Side-chain preferences of a minibinder against a bacterial heavy metal-binding domain-containing protein

A lone tyrosine is the only aromatic residue at the site studied here, on a bacterial heavy metal-binding domain-containing protein. It lies on a strand, near a helical surface of leucines, small residues and charged side chains.

The target sequence is: MVEPEVVKAPATTRPPIIDHPAPEWGDLWRESVQGWVREADGTKVWRPIVTTTTSVPNWEIDTNLGMVTGESACALSADRLGTLLESRAGAESLRFELASDRQIAQEAMVREAVARGAHAVIGVNLDYTPLGDCLIVTATGTAVTLRTA

The starting binder, 71 residues long, is: SDNDLDLEMYVKKIDGNTLIIVVASPAKLSDRLRRFIIRAVKKVYRKKGFKNIEVFVLLREEAEKFIKKLQ

Predicted starting complex, target first:
């Protein structure tokens, strides 16, 4: 679901606060080049920039809003992992099985960042973390605001 | 970080109750994740009745060399 909002170009001011759930985070990651995304009705909205780097091209970091994290639920049980590896289709099935959980973890992290008013999450890292009999996906990063360079 | 668990598994049966298993990973895994994988694989084959199971989690190139020595 996509809800339009009034979007201001980030000159020397912060982009607008994003207060709605992202409709499809996977697609947004691929389509968000400089934070601006054109919605189906022609409006432009700001989507958080997510990057593994510590800088954001064409933008200056304004305020550090702190570390944000996101985690999937149990993405993969030990039993399921073993079964997938045994099946010979395992490598591709494993990648597919974890893809949605990677998106879940990233979405949770970005949602926390958006709640703090972030325009971007930098230094993003994804890990697979054992927790009891489950493997979870963990995303971490630093939430920041941006201003034009 | 372990961004892509593109794992492959090779199983060699030594006798009726003994398996040598090699799990090949494209990237180095943390000790915790490696132990999780070993436990998961051992559990599957213990349910099948194998009592002596050795599991090696290796980088892909190391796995290939190790597998050649088993043959």
């Amino acid at each position: 679901m996509v809800e339009p909002e009034v979007v201001k170009a980030p000159a020397t001011t912060r982009p607008p606060i994003i207060d709605h759930p992202a409709p499809e985070w996977g697609d947004l990651w691929r389509e968000s080049v400089q934070g601006w995304v054109r919605e189906a009705d022609g409006t432009k909205v700001w989507r958080p920039i997510v990057t593994t780097t510590t800088s954001v091209p064409n933008w200056e970091i304004d305020t550090n809003l702190g570390m944000v994290t996101g985690e999937s639920a149990c993405a993969l049980s030990a039993d399921r992992l073993g079964t997938l590896l045994e099946s010979r289709a395992g490598a591709e099935s494993l990648r597919f099985e974890l893809a949605s959980d990677r998106q879940i973890a990233q979405e949770a992290m970005v949602r926390e960042a958006v709640a703090r008013g972030a325009h971007a999450v930098i230094g993003v890292n994804l890990d697979y973390t054992p927790l009891g009999d489950c493997l979870i996906v963990t995303a971490t990063g630093t939430a920041v605001t941006l201003r034009t360079a | 970080s372990d961004n892509d668990l593109d794992l492959e598994m090779y199983v060699k049966k030594i006798d009726g109750n003994t398996l040598i298993i090699v799990v090949a990973s494209p990237a180095k895994l943390s000790d915790r994740l490696r132990r999780f994988i070993i436990r998961a694989v051992k559990k599957v084959y213990r349910k099948k009745g194998f009592k002596n199971i050795e599991v090696f989690v290796l980088l892909r190139e190391e796995a290939e060399k190790f597998i050649k020595k088993l043959q």

All structures and outcomes here are computed predictions, with no affinity measurements behind them. At the start, the binder's first helix lies across target A78 to E86 and P130 to L135, while its N-terminal loop reaches target L94 and the tyrosine, Y128. Each design is made from and compared with the baseline, the best design so far, and substitutions carry forward only where stated.

The first design, I38R, replaces a helix isoleucine that has no consistent contact with the target. The modelled interface is essentially unchanged. Arginine finds no partner either, which probably explains why the added charge is tolerated.

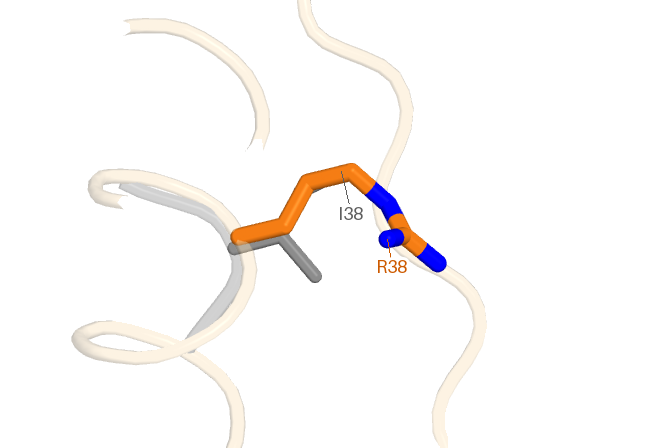
Binder I38R, with the old side chain gray and the new one orange; target residues, blue in close-ups, are too distant to appear. Throughout, dashed lines are the polar contacts of just the one model drawn; a bond that most other predictions lack is treated as absent in the text.

V44L enlarges a helix residue that rests on target G82. Predicted affinity stays about level, and valine is retained. Leucine reaches target E86 as well as G82, but the extra contact brings no evident benefit.

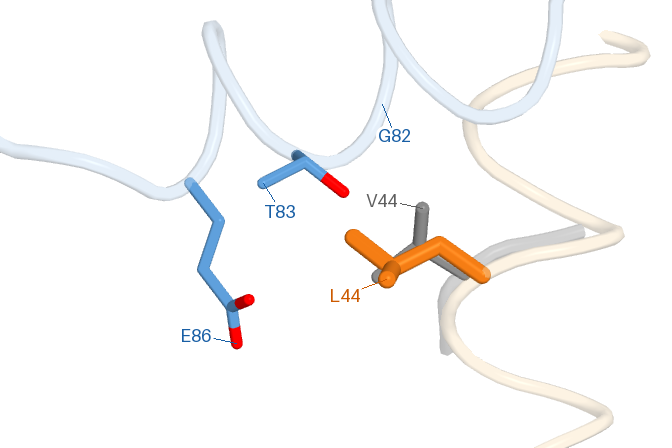
Binder V44L beside target G82, T83 and E86.

On the binder's first strand, M9Q replaces a methionine lying against target L85 and E86. The substitution is expected to enhance affinity and joins the baseline. Glutamine stays against L85 and hydrogen-bonds to its backbone, suggesting that an amide offers a polar interaction here that methionine lacks.

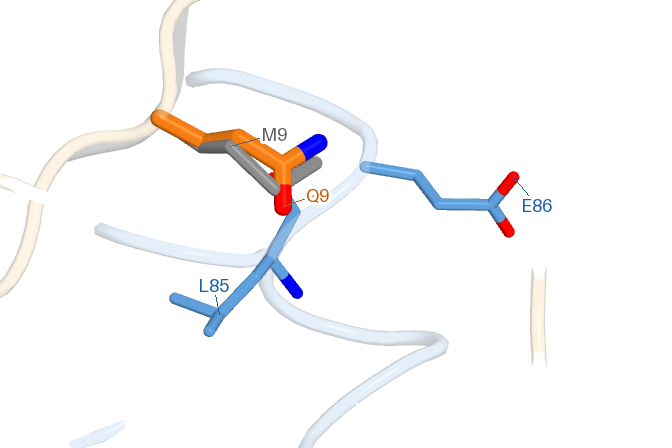
Binder M9Q with target L85 and E86.

K48M removes the charge from a helix lysine that forms a salt bridge with target E86. The modelled interface deteriorates. Methionine only grazes E86, and the lost charge pair apparently outweighs a new one between binder D4 and target R95.

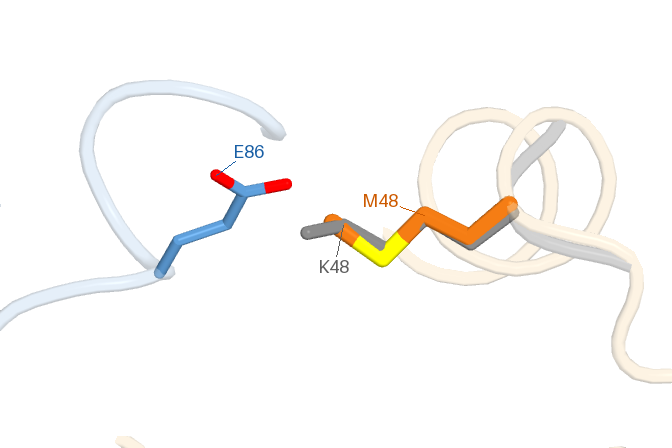
Binder K48M next to target E86.

F36P/A40G alters neighbouring turns of the helix. F36 sits among target A78, L81, P130, D133, C134 and L135, while A40 touches A78 and L81. Predicted affinity falls sharply, and the binder can no longer be placed reliably. Proline removes the aromatic ring, and both proline and glycine tend to destabilize helices, so either substitution could be responsible.

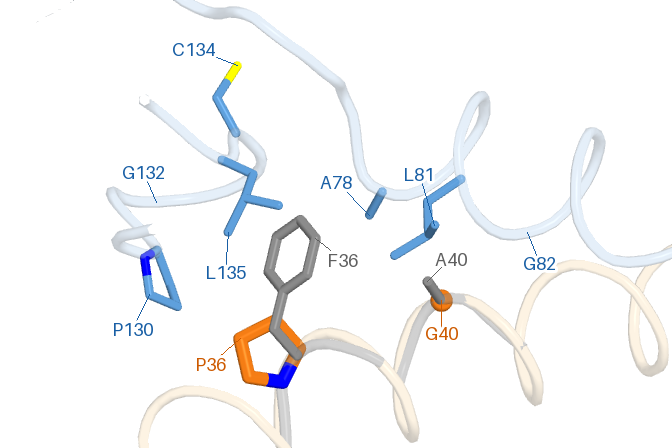
Binder F36P/A40G laid onto the baseline pose, near target A78, L81, P130 and L135.

L33F/F56N changes a helix leucine that touches target L135 and a third-strand phenylalanine with no lasting target contact. The modelled interface improves, and both substitutions enter the baseline. F33 spans target Y128 and L135, while N56 remains out of contact. Elsewhere, binder D4 gains salt bridges with target R95 and R102, although binder L7 and A40 loosen from target L85 and L81, respectively. Aromatic packing against the tyrosine is a plausible source of the gain, but the paired change cannot establish this.

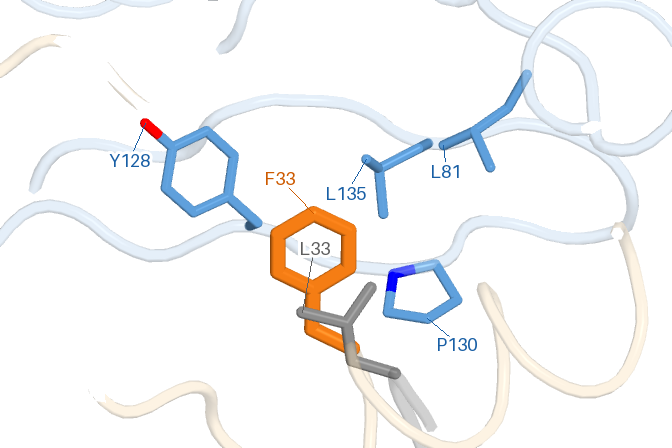
Binder L33F among target L81, Y128, P130 and L135.

D31E/V44L lengthens two helix residues: an aspartate without a regular partner, and the valine, which now touches both target G82 and E86. The pair is expected to reduce affinity greatly. E31 remains unengaged, and L44 keeps E86 but loses G82. Leucine may fit poorly against the glycine in this baseline, though an effect of E31 cannot be excluded.

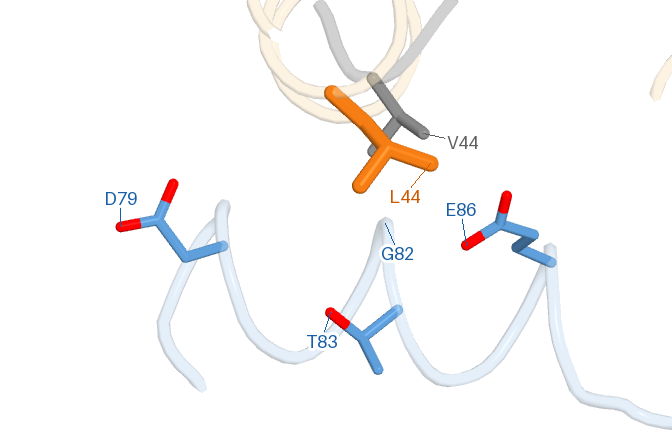
Binder V44L, from D31E/V44L, with target D79, G82, T83 and E86.

A40N puts an amide in place of the helix methyl group that meets target A78. The modelled interface deteriorates severely, leaving no dependable binding arrangement. The two helices probably approach too closely here to accommodate a larger, polar side chain.

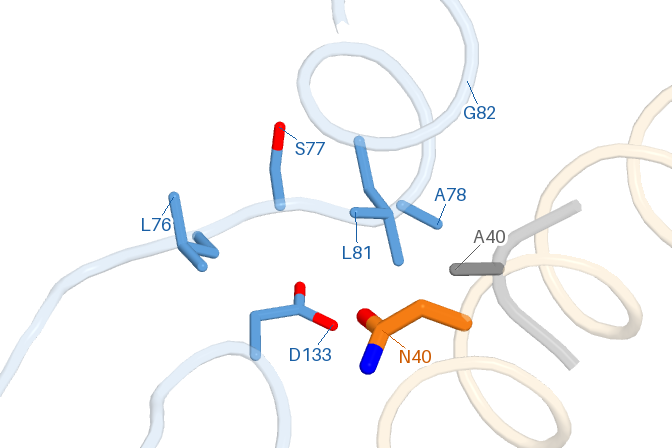
Binder A40N near target A78, L81, G82 and D133.

Y10F/V44L removes the hydroxyl from a strand tyrosine with no stable target contact and extends the valine beside target G82 and E86. A large loss of affinity is predicted. F10 stays out of contact, and L44 retains only E86. Binder L5 and L7 gain packing against target L94, but binder D4 loses its bridge to target R102. The recurring loss of G82 casts suspicion on L44 without isolating it.

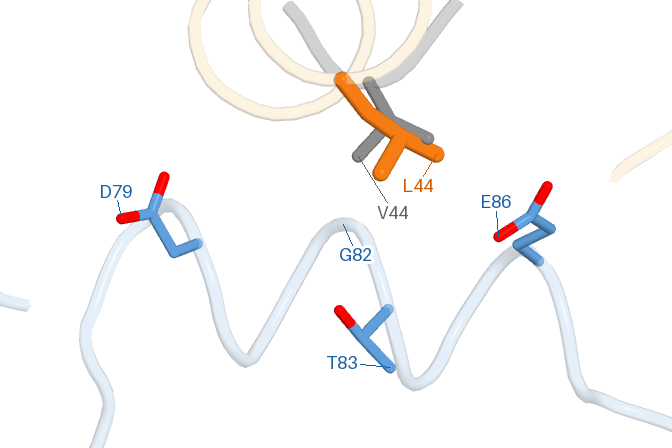
Binder V44L, from Y10F/V44L, with target D79, G82, T83 and E86.

S30N/V44L combines the same change at target G82 and E86 with replacement of a loop serine that skims target Y128. The modelled interface deteriorates markedly. N30 hydrogen-bonds to target D127 and the Y128 backbone, and L44 keeps both partners, yet binder F36 loses target D133 and C134. The new bonds may fail to offset a poorer seating of the helix.

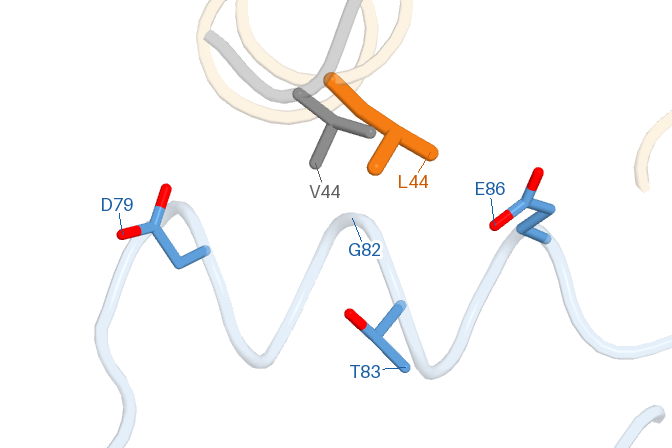
Binder V44L, from S30N/V44L, with target D79, G82, T83 and E86.

P26R/D31E changes a loop proline and a helix aspartate, neither in sustained contact with the target. This design is expected to reduce affinity. Neither new residue finds a partner, and although binder N3 gains a backbone hydrogen bond to target Y128, binder F36 loses target D133, C134 and L135. The effect seems indirect, perhaps arising from a less rigid loop ahead of the helix.

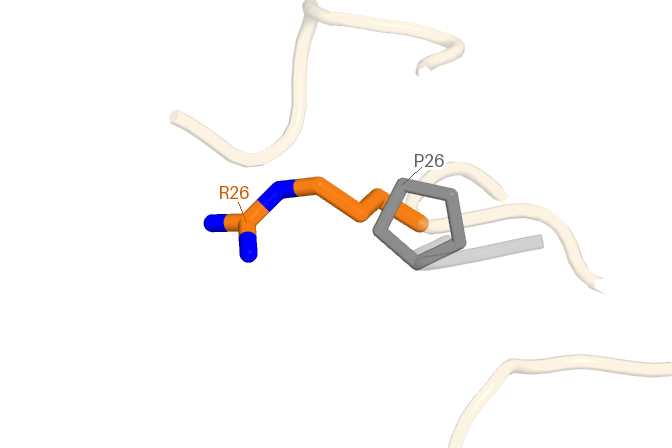
Binder P26R, with no target residue near enough to draw.

A27Y/V44L enlarges an unengaged loop alanine along with the valine facing target G82 and E86. The modelled interface holds roughly steady, and the baseline stands. Y27 hydrogen-bonds to target Y128, L44 keeps both contacts, and binder F36 trades target D133 and C134 for L76 and S77. The new hydrogen bond may compensate for a cost of leucine.

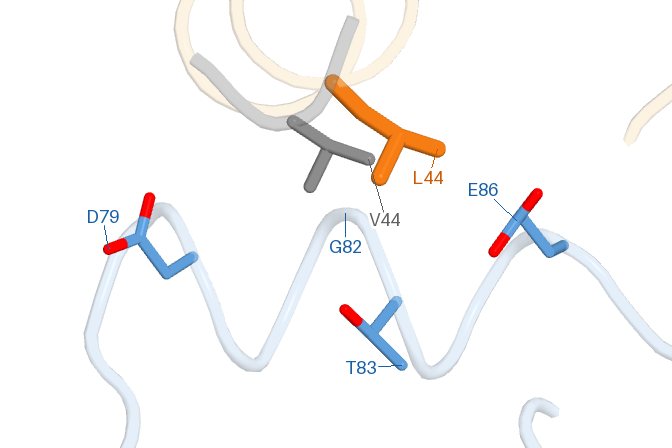
Binder V44L, from A27Y/V44L, with target D79, G82, T83 and E86.

Q9F/K43R replaces the strand glutamine against target L85 and the helix lysine that forms a salt bridge with target D79. Expected affinity drops steeply, and the binder's placement becomes uncertain. Arginine preserves the charge, so the bulk or shape of either new residue may be at fault, but no reliable contacts are available to decide.

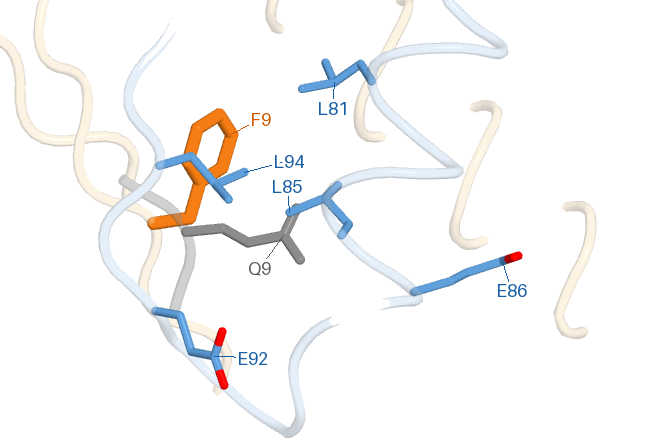
Binder Q9F near target L81, L85, E86 and L94.

L7Y/A40H introduces rings at a loop leucine that brushes target L85, A91 and L94 and at the alanine on target A78. The modelled interface deteriorates drastically, with no trustworthy pose. Crowding at position 40 would agree with the A40N result, although Y7 may also contribute.

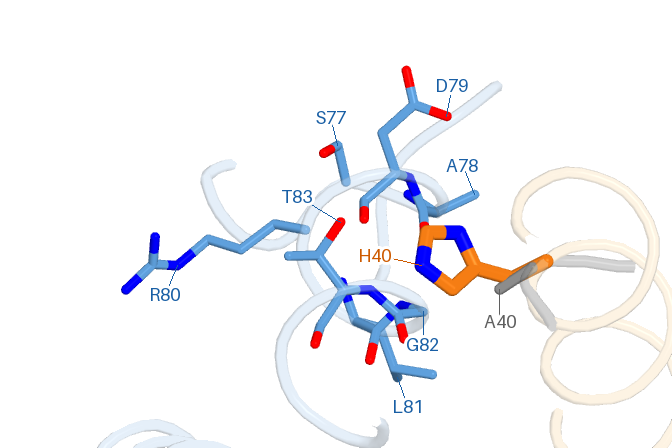
Binder A40H laid onto the baseline pose, near target A78, D79, L81 and G82.

In the N-terminal loop, L5Q/L7I changes one leucine lying against target L98 and Y128 and another loosely touching target L85, A91 and L94. Predicted affinity declines. I7 settles against L85, but Q5 merely grazes target R95. Binder D4 loses its bridges to target R95 and R102, while binder D6 pairs with R95 instead. Losing a hydrophobic anchor at position 5 plausibly lets the loop shift.

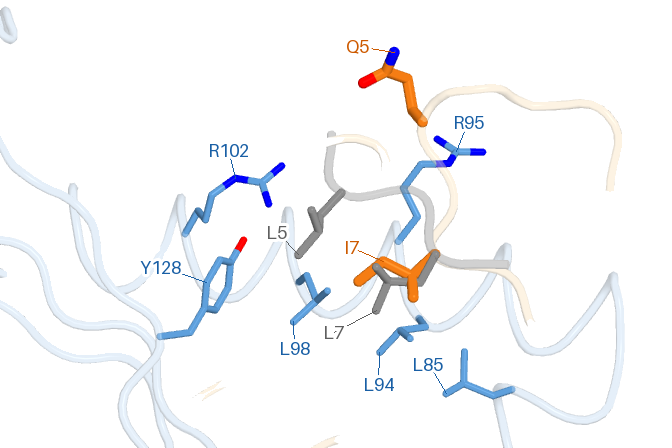
Binder L5Q/L7I with target L85, L94, R95, L98, R102 and Y128.

L5Q/R32I replaces that leucine on target L98 and Y128 together with a helix arginine resting on target P130. The combination is expected to reduce affinity substantially. I32 keeps the P130 contact, Q5 moves to target R95, and binder D4 again loses both salt bridges. The loop rearrangement probably contributes, but the contacts do not explain why the loss exceeds that of L5Q/L7I.

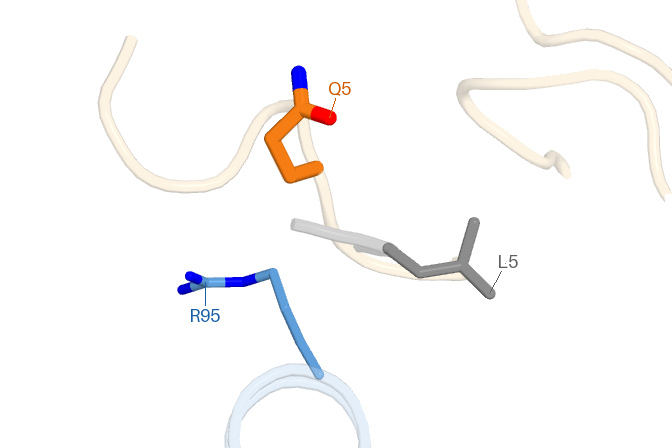
Binder L5Q beside target R95, with the baseline binder laid onto the new pose.

L5D/L7I places a carboxylate at the position against target L98 and Y128 and again changes the leucine near target L85. The modelled interface deteriorates strongly. I7 meets L85, D5 scarcely reaches target R95, and the salt bridges of binder D4 disappear. Only position 5 differs from L5Q/L7I, suggesting that a short, charged side chain suits this nonpolar patch even less than a neutral amide.

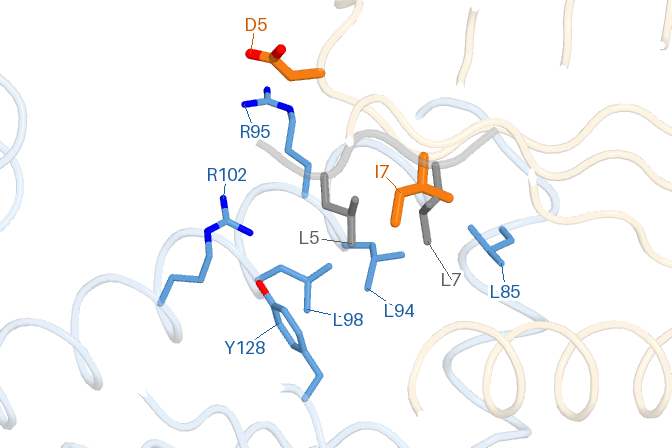
Binder L5D/L7I with target L85, L94, R95, L98, R102 and Y128.

F33L/R46K reverts the ring against target Y128 and L135 and exchanges a helix arginine that has no persistent partner. Lower affinity is predicted. L33 touches only L135, K46 stays unengaged, and binder D4 loses its bridge to target R102. Since N56 remains, this supports F33 as the source of the earlier gain, though R46K prevents a clean attribution.

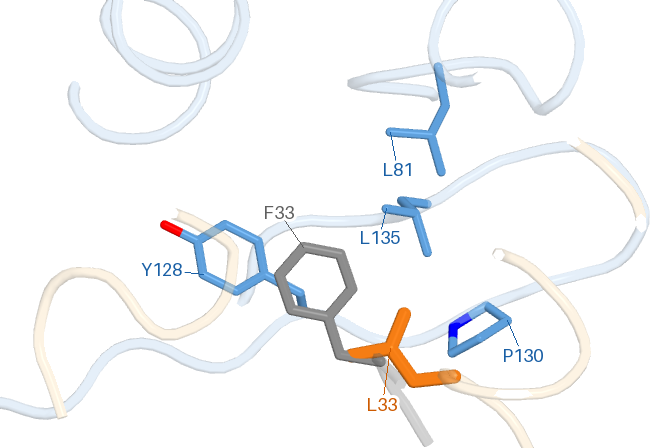
Binder F33L among target L81, Y128, P130 and L135.

V44L is next made alone in the current baseline, where valine lies against target G82 and E86. The modelled interface deteriorates sharply. Leucine keeps both contacts, so local packing does not explain the loss; farther away, binder D4 loses its bridge to target R102 and binder D6 leaves target R95. A substitution tolerated at the start is thus costly after M9Q/L33F/F56N, perhaps because the binder sits differently. It could account for the large losses in the paired V44L designs, and A27Y appears to offset it.

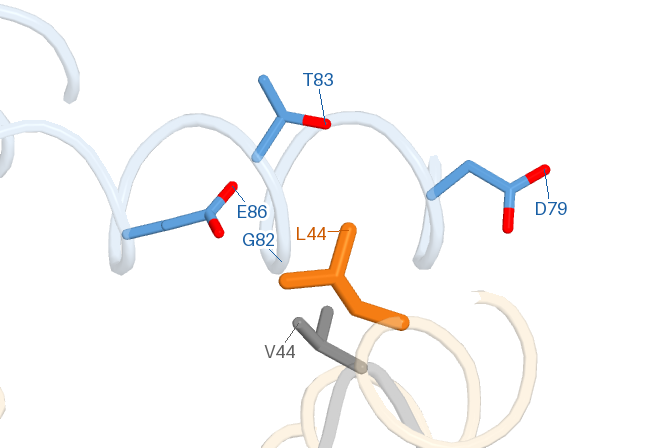
Binder V44L as a single substitution, with target D79, G82, T83 and E86.

The best design overall carries M9Q/L33F/F56N, and its confidently modelled interface is greatly improved over the start. Its sequence is: SDNDLDLEQYVKKIDGNTLIIVVASPAKLSDRFRRFIIRAVKKVYRKKGFKNIEVNVLLREEAEKFIKKLQ

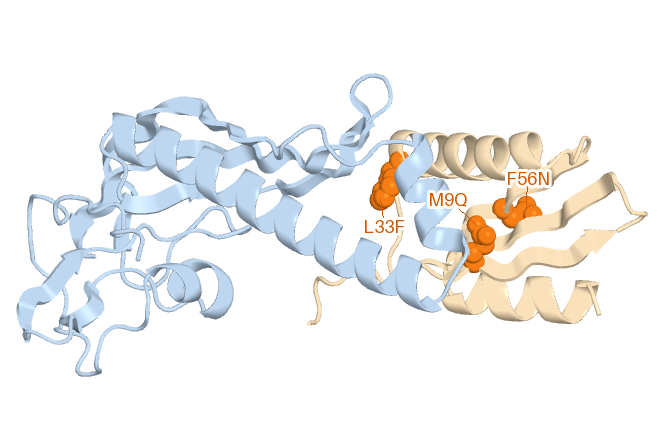
The final complex, with the target pale blue, the binder pale orange and the M9Q/L33F/F56N side chains as orange spheres.

The predictions favor a binder helix with two aromatic anchors: F36 in the patch around target L81, P130 and L135, and probably F33 against target Y128 and L135. Where this helix passes target A78 and G82, they favor compact side chains, alanine at 40 and valine at 44. Binder R39, K43 and K48 meet the target's acidic D133, D79 and E86, respectively, although only at 48 is the value of the charge tested alone.

Beyond the helix, the models prefer glutamine at 9 beside target L85 and a hydrophobic residue at 5 against target L98 and Y128, with acidic binder D4 reaching target R95 and R102. They argue against helix-breaking residues in the interface, larger side chains at 40, leucine alone at 44 in the final background, polar residues at 5 and loss of the charge at 48.